Sequence changes in a minibinder against endoribonuclease YbeY

The target was endoribonuclease YbeY from the Parcubacteria group.

Target sequence: MIELEINNQTIFRVSTKKIISLLSLAQKQIKQKGQKNISLAFVSPIQIKKLNKIYRKKDEVTDVLSFEDDGASPELGEIIICVIRAQKQAREFKHSLEKEVLRLALHGYLHLSGYDHVKENEAVEMEALEEKLMHKFYAKN

Starting binder sequence: QLTRAFVRLFLLYRQVKNMVTGDDEMNRIKARTIELWARIERGEFSEELEREVKEVLAEYEAATQ

The predicted pose of the binder on its target:
């Protein structure tokens, strides 16, 4: 079961239900057991650039950051999404902002669940899993 | 280097920095949050700072139950 807390001070609105549904589908696919608590925050480009500089030592805007919990289950971690960057990417990929935000949330969840994309073979596996889950999610709707 | 606690402090800072309240405990939490965030922005990262951050986060959670 996915428990989701959203921290949103932006004008962007997204269905909490859709995010939980997508992440629950992902949880089933990767066979992750038990309840997992996830916090999702929407931030400005200035805010995510500041976080990226402080925490990753990269002074640039990025689309998503994830931060693992250092405690025991059920806390999984934090996902930080830059809505303005997601909007730019949605236009580039010619799909909705909602779809791009869902994709970024899924990406962050997989990272928090132990997937990595540093090595090429891991990136291919993670990307394939993301594509499969997004396709499956939208095929049901 | 950095833990989830520091990200949670940023989110608290964003929530409280412009807060106006007559609640003395919340005003203390606001002041403490602003101080801790300023130290993080200056590049201070230590086990002591992390402990102080976790303390204020717990105080906020308790105060908003």
């Amino acid at each position: 079961m996915i428990e989701l807390e959203i921290n949103n001070q932006t004008i962007f609105r997204v269905s909490t239900k859709k995010i939980i549904s997508l992440l629950s589908l992902a949880q089933k696919q990767i066979k992750q057991k038990g309840q997992k608590n996830i916090s999702l925050a929407f931030v400005s480009p200035i805010q995510i650039k500041k976080l990226n500089k402080i925490y990753r030592k990269k002074d640039e805007v990025t689309d998503v950051l994830s931060f693992e919990d250092d405690g025991a289950s059920p806390e999984l971690g934090e996902i930080i999404i830059c809505v303005i960057r997601a909007q730019k990417q949605a236009r580039e990929f010619k799909h909705s902002l909602e779809k791009e935000v869902l994709r970024l949330a899924l990406h962050g969840y997989l990272h928090l669940s132990g997937y990595d994309h540093v090595k090429e073979n891991e990136a291919v596996e993670m990307e394939a899993l993301e594509e499969k889950l997004m396709h499956k999610f939208y095929a049901k709707n | 280097q950095l833990t989830r606690a520091f990200v949670r402090l940023f989110l608290l800072y964003r929530q409280v920095k412009n807060m106006v309240t007559g609640d003395d405990e919340m005003n203390r939490i606001k002041a403490r949050t602003i101080e801790l965030w300023a130290r993080i922005e200056r590049g201070e990262f230590s086990e002591e700072l992390e402990r102080e951050v976790k303390e204020v986060l717990a105080e906020y959670e308790a105060a908003t139950q």

All structures and outcomes described here were predicted by computation, and none was measured.

The first candidate changed binder Phe6 to Trp and Arg14 to Asn, both in helix 1. Phe6 had rested against target Tyr55, while Arg14 had hydrogen-bonded to target Asn7, Gln9, Gln47 and the Phe42 backbone. Relative to the starting design, predicted binding was about unchanged, so that design remained the parent sequence, the one on which further changes were made. Trp6 found no steady contact and Asn14 lay against target Gln47. Binder Phe10 now reached target Lys50, and binder Leu11 gained a backbone hydrogen bond with target Gln9, which may have offset the losses.

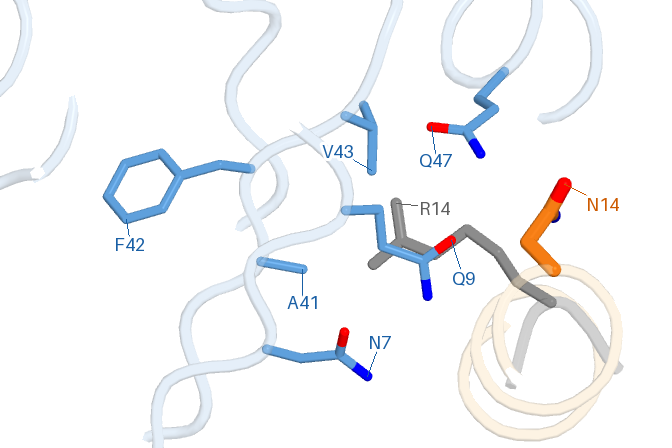
Binder Arg14 to Asn near target Asn7, Gln9, Phe42 and Gln47, with the old side chain in gray, the new one in orange and target residues in blue. Dashes in these pictures mark polar contacts in a single prediction; the text goes by what most predictions agree on, which may be fewer bonds.

The next candidate changed binder Phe10 to Tyr and Arg14 to Glu. Phe10 had touched target Gln47 and Leu51, next to the hydrogen bonds made by Arg14. Carrying both changes, the binder was predicted to attach more firmly, and it became the parent sequence. Tyr10 kept the ring's contacts and added target Lys50, Glu14 hydrogen-bonded to target Gln47, and the bond between binder Leu11 and target Gln9 appeared again. A residue shorter than arginine may let this part of the helix settle against the target, though neither change could be credited alone.

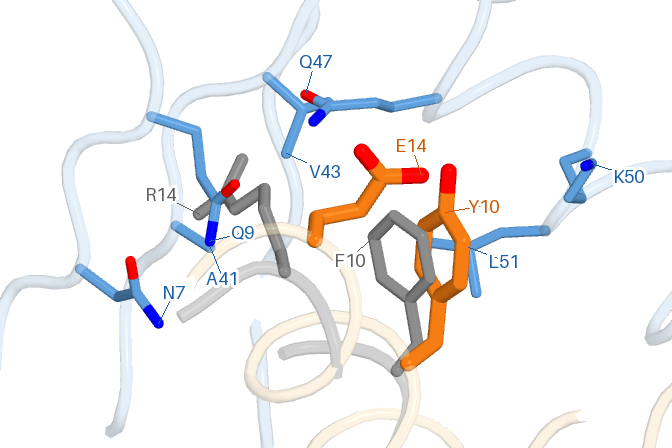
Binder Arg14 to Glu and Phe10 to Tyr, with target Gln9, Gln47, Lys50 and Leu51.

Near the start of helix 1, binder Thr3, which had only grazed target Asp70, was changed to Arg. The computed effect on binding, judged against the parent sequence, was roughly neutral, and the change was not kept. Arg3 formed no lasting contact. A positive charge near an acidic loop does not guarantee a salt bridge, since a flexible side chain can remain in water.

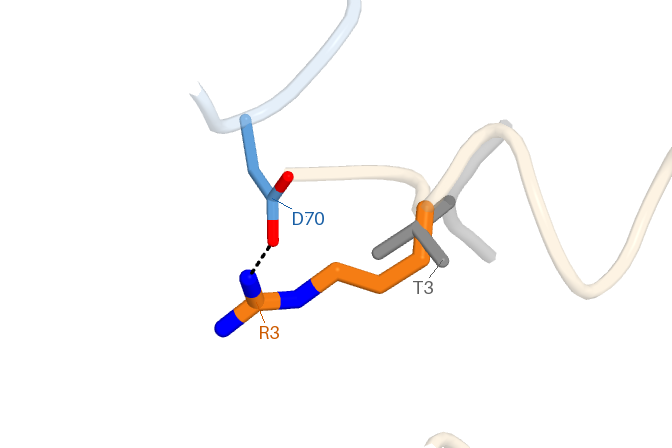
Binder Thr3 to Arg, with target Asp70.

Another candidate changed binder Arg4 to Lys and Glu14 to Gly. Arg4, in helix 1, had formed salt bridges with target Asp69, Glu75 and Glu78 and a hydrogen bond with target Ser39, while Glu14 had engaged target Gln47. The modelled complex held together less tightly than that of the parent sequence, and the candidate was dropped. Lys4 kept only the bridge to target Glu75, and Gly14 had no steady partner. Lysine cannot spread hydrogen bonds as widely as arginine, and glycine both lacks a side chain and tends to loosen helices, so either could have contributed.

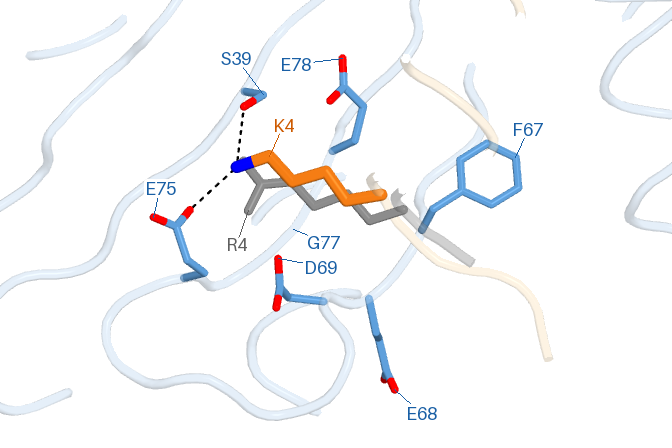
Binder Arg4 to Lys, with target Ser39, Asp69, Glu75 and Glu78.

Binder Gln15, a helix 1 residue in faint contact with target Asn7 and Gln9, was then changed to Arg. Relative to the parent sequence, predicted binding stayed about level, and Gln15 was retained. Arg15 did form a hydrogen bond with target Asn7. Such a bond may gain little because both partners must give up bonds to water to make it.

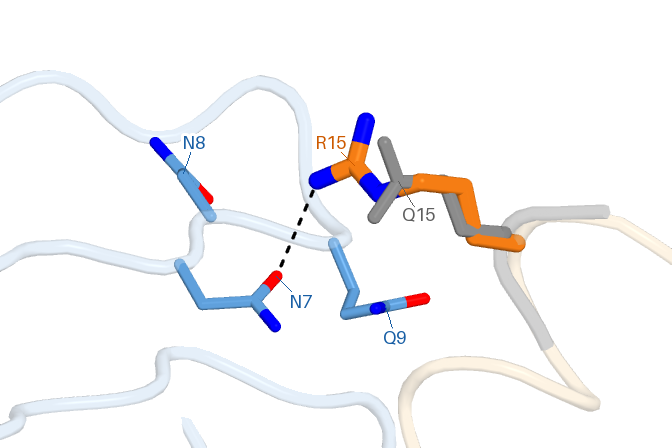
Binder Gln15 to Arg, with target Asn7, Asn8 and Gln9.

The following candidate changed binder Leu11 to Met. This helix 1 leucine had sat against Ala41 on a target strand. With methionine, the binder was expected to attach less firmly, so leucine stayed. Met11 preserved the backbone bond with target Gln9 but lay against target Val43 and Ile80 instead. Binder Arg4 lost its bridge to target Glu78, and binder Arg8 its hydrogen bond to target Ser39, suggesting that the longer side chain disturbed the seating of the helix.

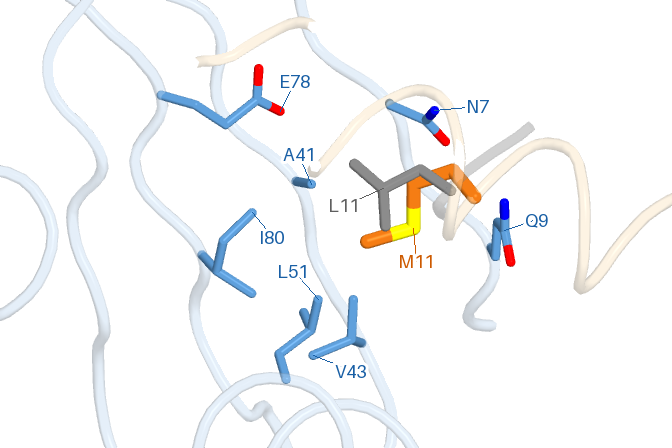
Binder Leu11 to Met, with target Gln9, Ala41, Val43 and Ile80.

One helical turn away, binder Val7 was changed to Glu. The valine had nestled among target Leu51, Phe67 and Ile80. The predicted effect was a large reduction in binding against the parent sequence, and the change was discarded. The candidate could not be placed on the target with confidence. The likely cause was the cost of burying a charge among hydrophobic side chains that could not replace its surrounding water.

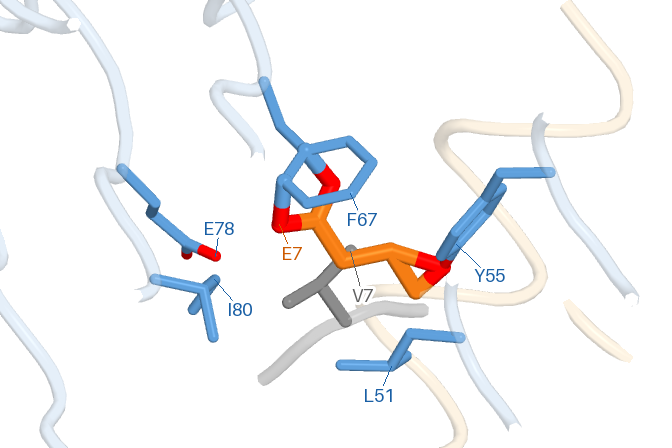
Binder Val7 to Glu, with target Leu51, Phe67 and Ile80.

Next, binder Arg4 was changed to Leu, replacing the side chain that had bridged to target Asp69, Glu75 and Glu78. The complex was computed to be about as tight as that of the parent sequence, which stayed in place. Leu4 rested against target Asp69, Gly77 and Glu78, while binder Val7 lost touch with target Ile80 and binder Arg8 lost its bridge to target Glu5. Close packing apparently served about as well as the arginine's salt bridges.

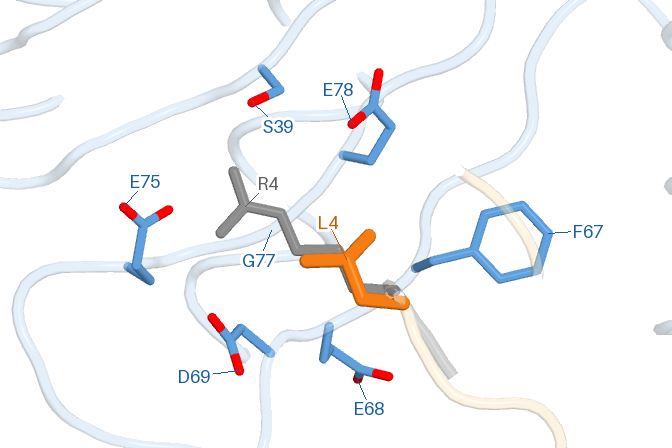
Binder Arg4 to Leu, with target Asp69, Glu75, Gly77 and Glu78.

In helix 2, binder Trp37 was changed to Val. Its broad ring had covered Lys50 and Ile54 on a target helix. Relative to the parent sequence, predicted binding deteriorated, and the change was set aside. No reliable bound arrangement emerged, so new contacts could not be assigned. Valine was probably too short to reach the surface that tryptophan had covered.

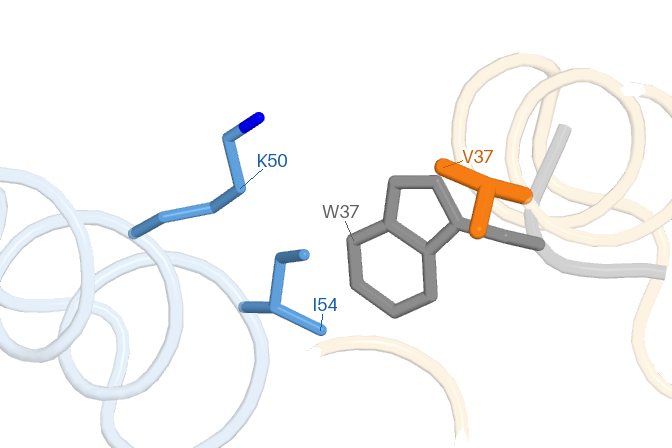
Binder Trp37 to Val, with target Lys50 and Ile54.

The same binder residue, facing target Lys50 and Ile54, was next changed from Trp37 to Ile. Carrying isoleucine, the binder was predicted to hold less firmly than the parent sequence, and Trp37 remained. The placement was again uncertain. Together with the valine result, this suggested that hydrophobic character alone was insufficient and that the ring's size or flat shape mattered.

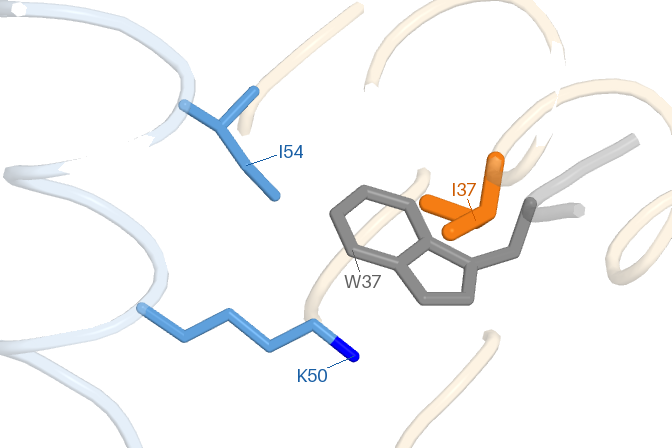
Binder Trp37 to Ile, with target Lys50 and Ile54.

Another candidate changed binder Arg4, the partner of target Asp69, Glu75 and Glu78, to Asn. Judged against the parent sequence, the modelled effect on binding was about neutral, and the change was not adopted. Asn4 hydrogen-bonded to target Asp69 and touched target Glu78. Binder Thr3 gained a backbone hydrogen bond with target Tyr55, while binder Arg8 lost its bond to target Ser39. A positive charge at position 4 again appeared dispensable.

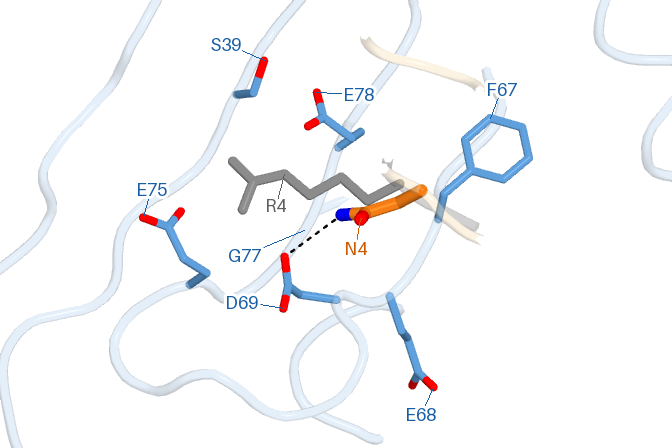
Binder Arg4 to Asn, with target Ser39, Asp69, Glu75 and Glu78.

Binder Val7 to Ile was then combined with Tyr10 to Phe. Val7 had contacted target Leu51, Phe67 and Ile80, and Tyr10 had lain along target Gln47, Lys50 and Leu51. The predicted complex was about as tight as that of the parent sequence, and the pair was not carried forward. Ile7 met target Tyr55, Phe67 and Glu78, while Phe10 kept the tyrosine's partners. Both changes largely preserved the side chains' chemistry, which may explain why they were tolerated together.

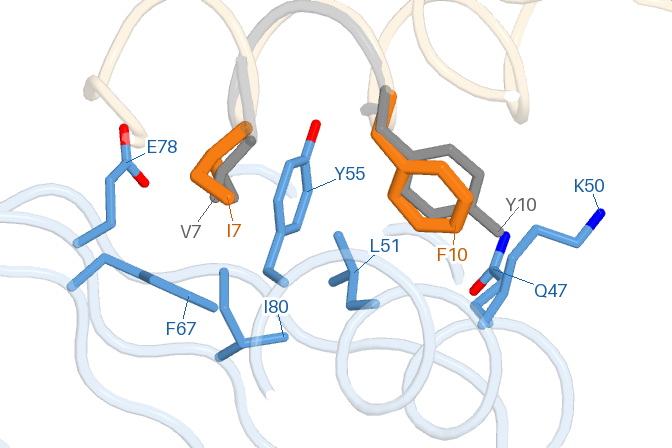
Binder Val7 to Ile and Tyr10 to Phe, with target Gln47, Lys50, Leu51, Tyr55 and Phe67.

The next candidate changed binder Arg8 to Ile and Leu11 to Trp. From helix 1, Arg8 had bridged to target Glu5 and Glu78 and hydrogen-bonded to target Ser39, while Leu11 had sat on target Ala41. Relative to the parent sequence, predicted binding deteriorated sharply, and both changes were rejected. The model gave no trustworthy position for the binder. Isoleucine could not supply the polar bonds, and tryptophan may have been too bulky, but their effects could not be separated.

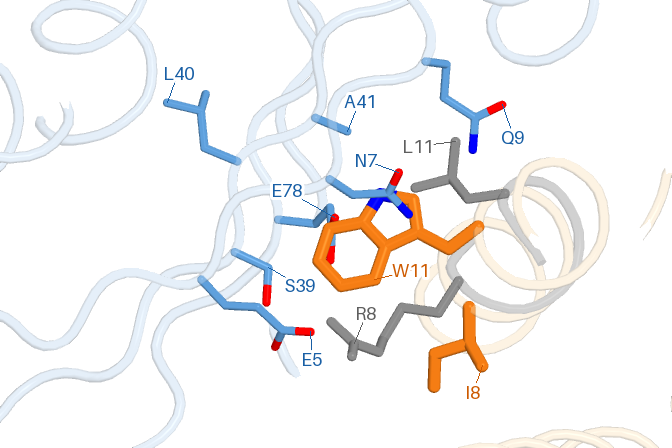
Binder Leu11 to Trp and Arg8 to Ile, overlaid on the pose of the parent sequence, with target Glu5, Ser39, Ala41 and Glu78.

In a binder loop, Phe45 was changed to Gln. The phenylalanine had leaned on target Ile54. With glutamine, the binder was expected to attach more firmly, and this candidate became the parent sequence. Gln45 made no steady contact, and binder Trp37 no longer touched target Lys50. The contacts did not explain the gain.

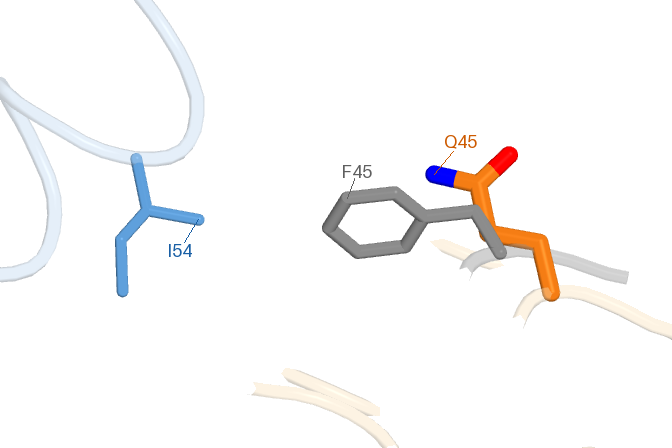
Binder Phe45 to Gln, with target Ile54.

On this parent sequence, binder Arg4 was again changed to Leu. The arginine had held its salt bridges to target Asp69, Glu75 and Glu78, plus hydrogen bonds to target Ser39 and the Gly77 backbone. The computed effect on binding was an improvement, and Leu4 joined the parent sequence. It lay against target Phe67, Asp69 and Glu78, while binder Arg8 again lost its bridge to target Glu5. The hydrophobic contact with target Phe67, absent when the same change was neutral, may account for the difference. The value of a change can depend on the rest of the sequence.

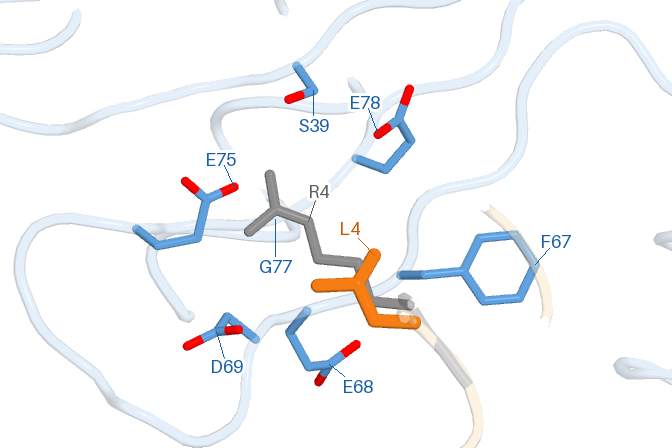
Binder Arg4 to Leu, with target Phe67, Asp69, Gly77 and Glu78.

A further candidate changed binder Gln1 to Ser and Tyr10 to Phe. Gln1, at the tip of the chain, had touched target Asp70, and Tyr10 had contacted target Gln47, Lys50 and Leu51. The complex was predicted to be tighter than that of the parent sequence, and both changes were kept. The new residues retained those partners, and binder Leu4 additionally reached target Gly77. A small shift in seating may have helped, but the gain could not be assigned to either change.

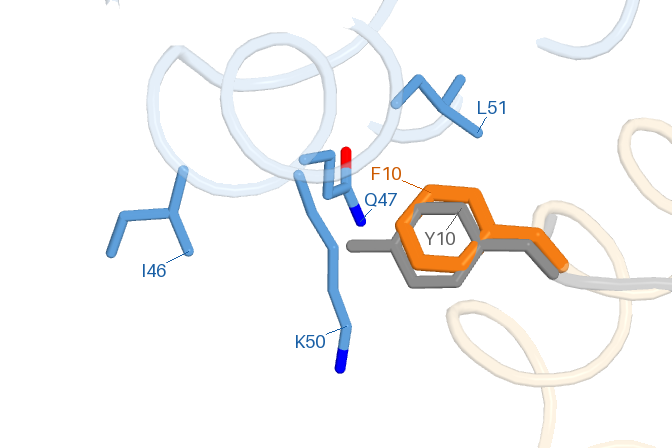
Binder Tyr10 to Phe, with target Ile46, Gln47, Lys50 and Leu51.

That candidate was the best overall, with a confidently modelled interface and far better predicted binding than the start. It carried Gln1 to Ser, Arg4 to Leu, Arg14 to Glu and Phe45 to Gln, with position 10 back at Phe.

Final binder sequence: SLTLAFVRLFLLYEQVKNMVTGDDEMNRIKARTIELWARIERGEQSEELEREVKEVLAEYEAATQ

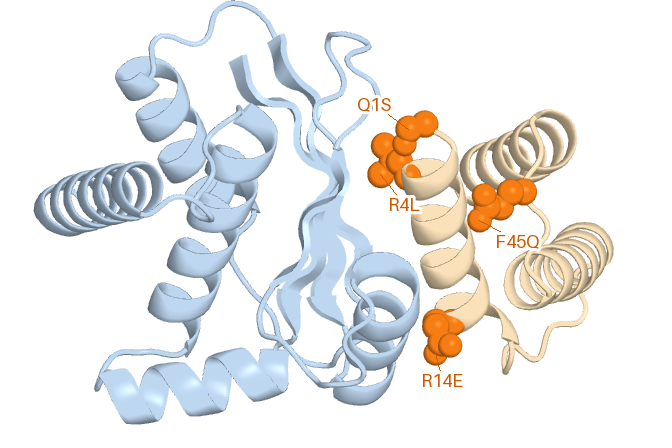
The whole final complex, with the target in pale blue, the binder in pale orange and side chains that differ from the start as orange spheres.

Against this target, the predictions favored a hydrophobic face on binder helix 1. That meant a compact nonpolar residue at position 7 against target Leu51, Tyr55 and Phe67, an aromatic ring at 10 along target Gln47, Lys50 and Leu51, and leucine at 11 over target Ala41 and Ile80. Position 4 accepted varied chemistry, with leucine preferred over arginine once glutamine had replaced binder Phe45. In helix 2, they favored tryptophan at 37 against target Ile54.

Polar contacts bordered this face in the best design: binder Arg8 with target Ser39, Glu75 and Glu78, binder Glu14 with target Gln47, and binder Glu41 with target Lys50, although none of these was tested alone. The predictions disfavored glutamate at binder position 7, methionine at 11, and valine or isoleucine at 37, along with the pairings of Ile8 with Trp11 and Lys4 with Gly14. Adding arginine at position 3 or 15 brought no predicted gain.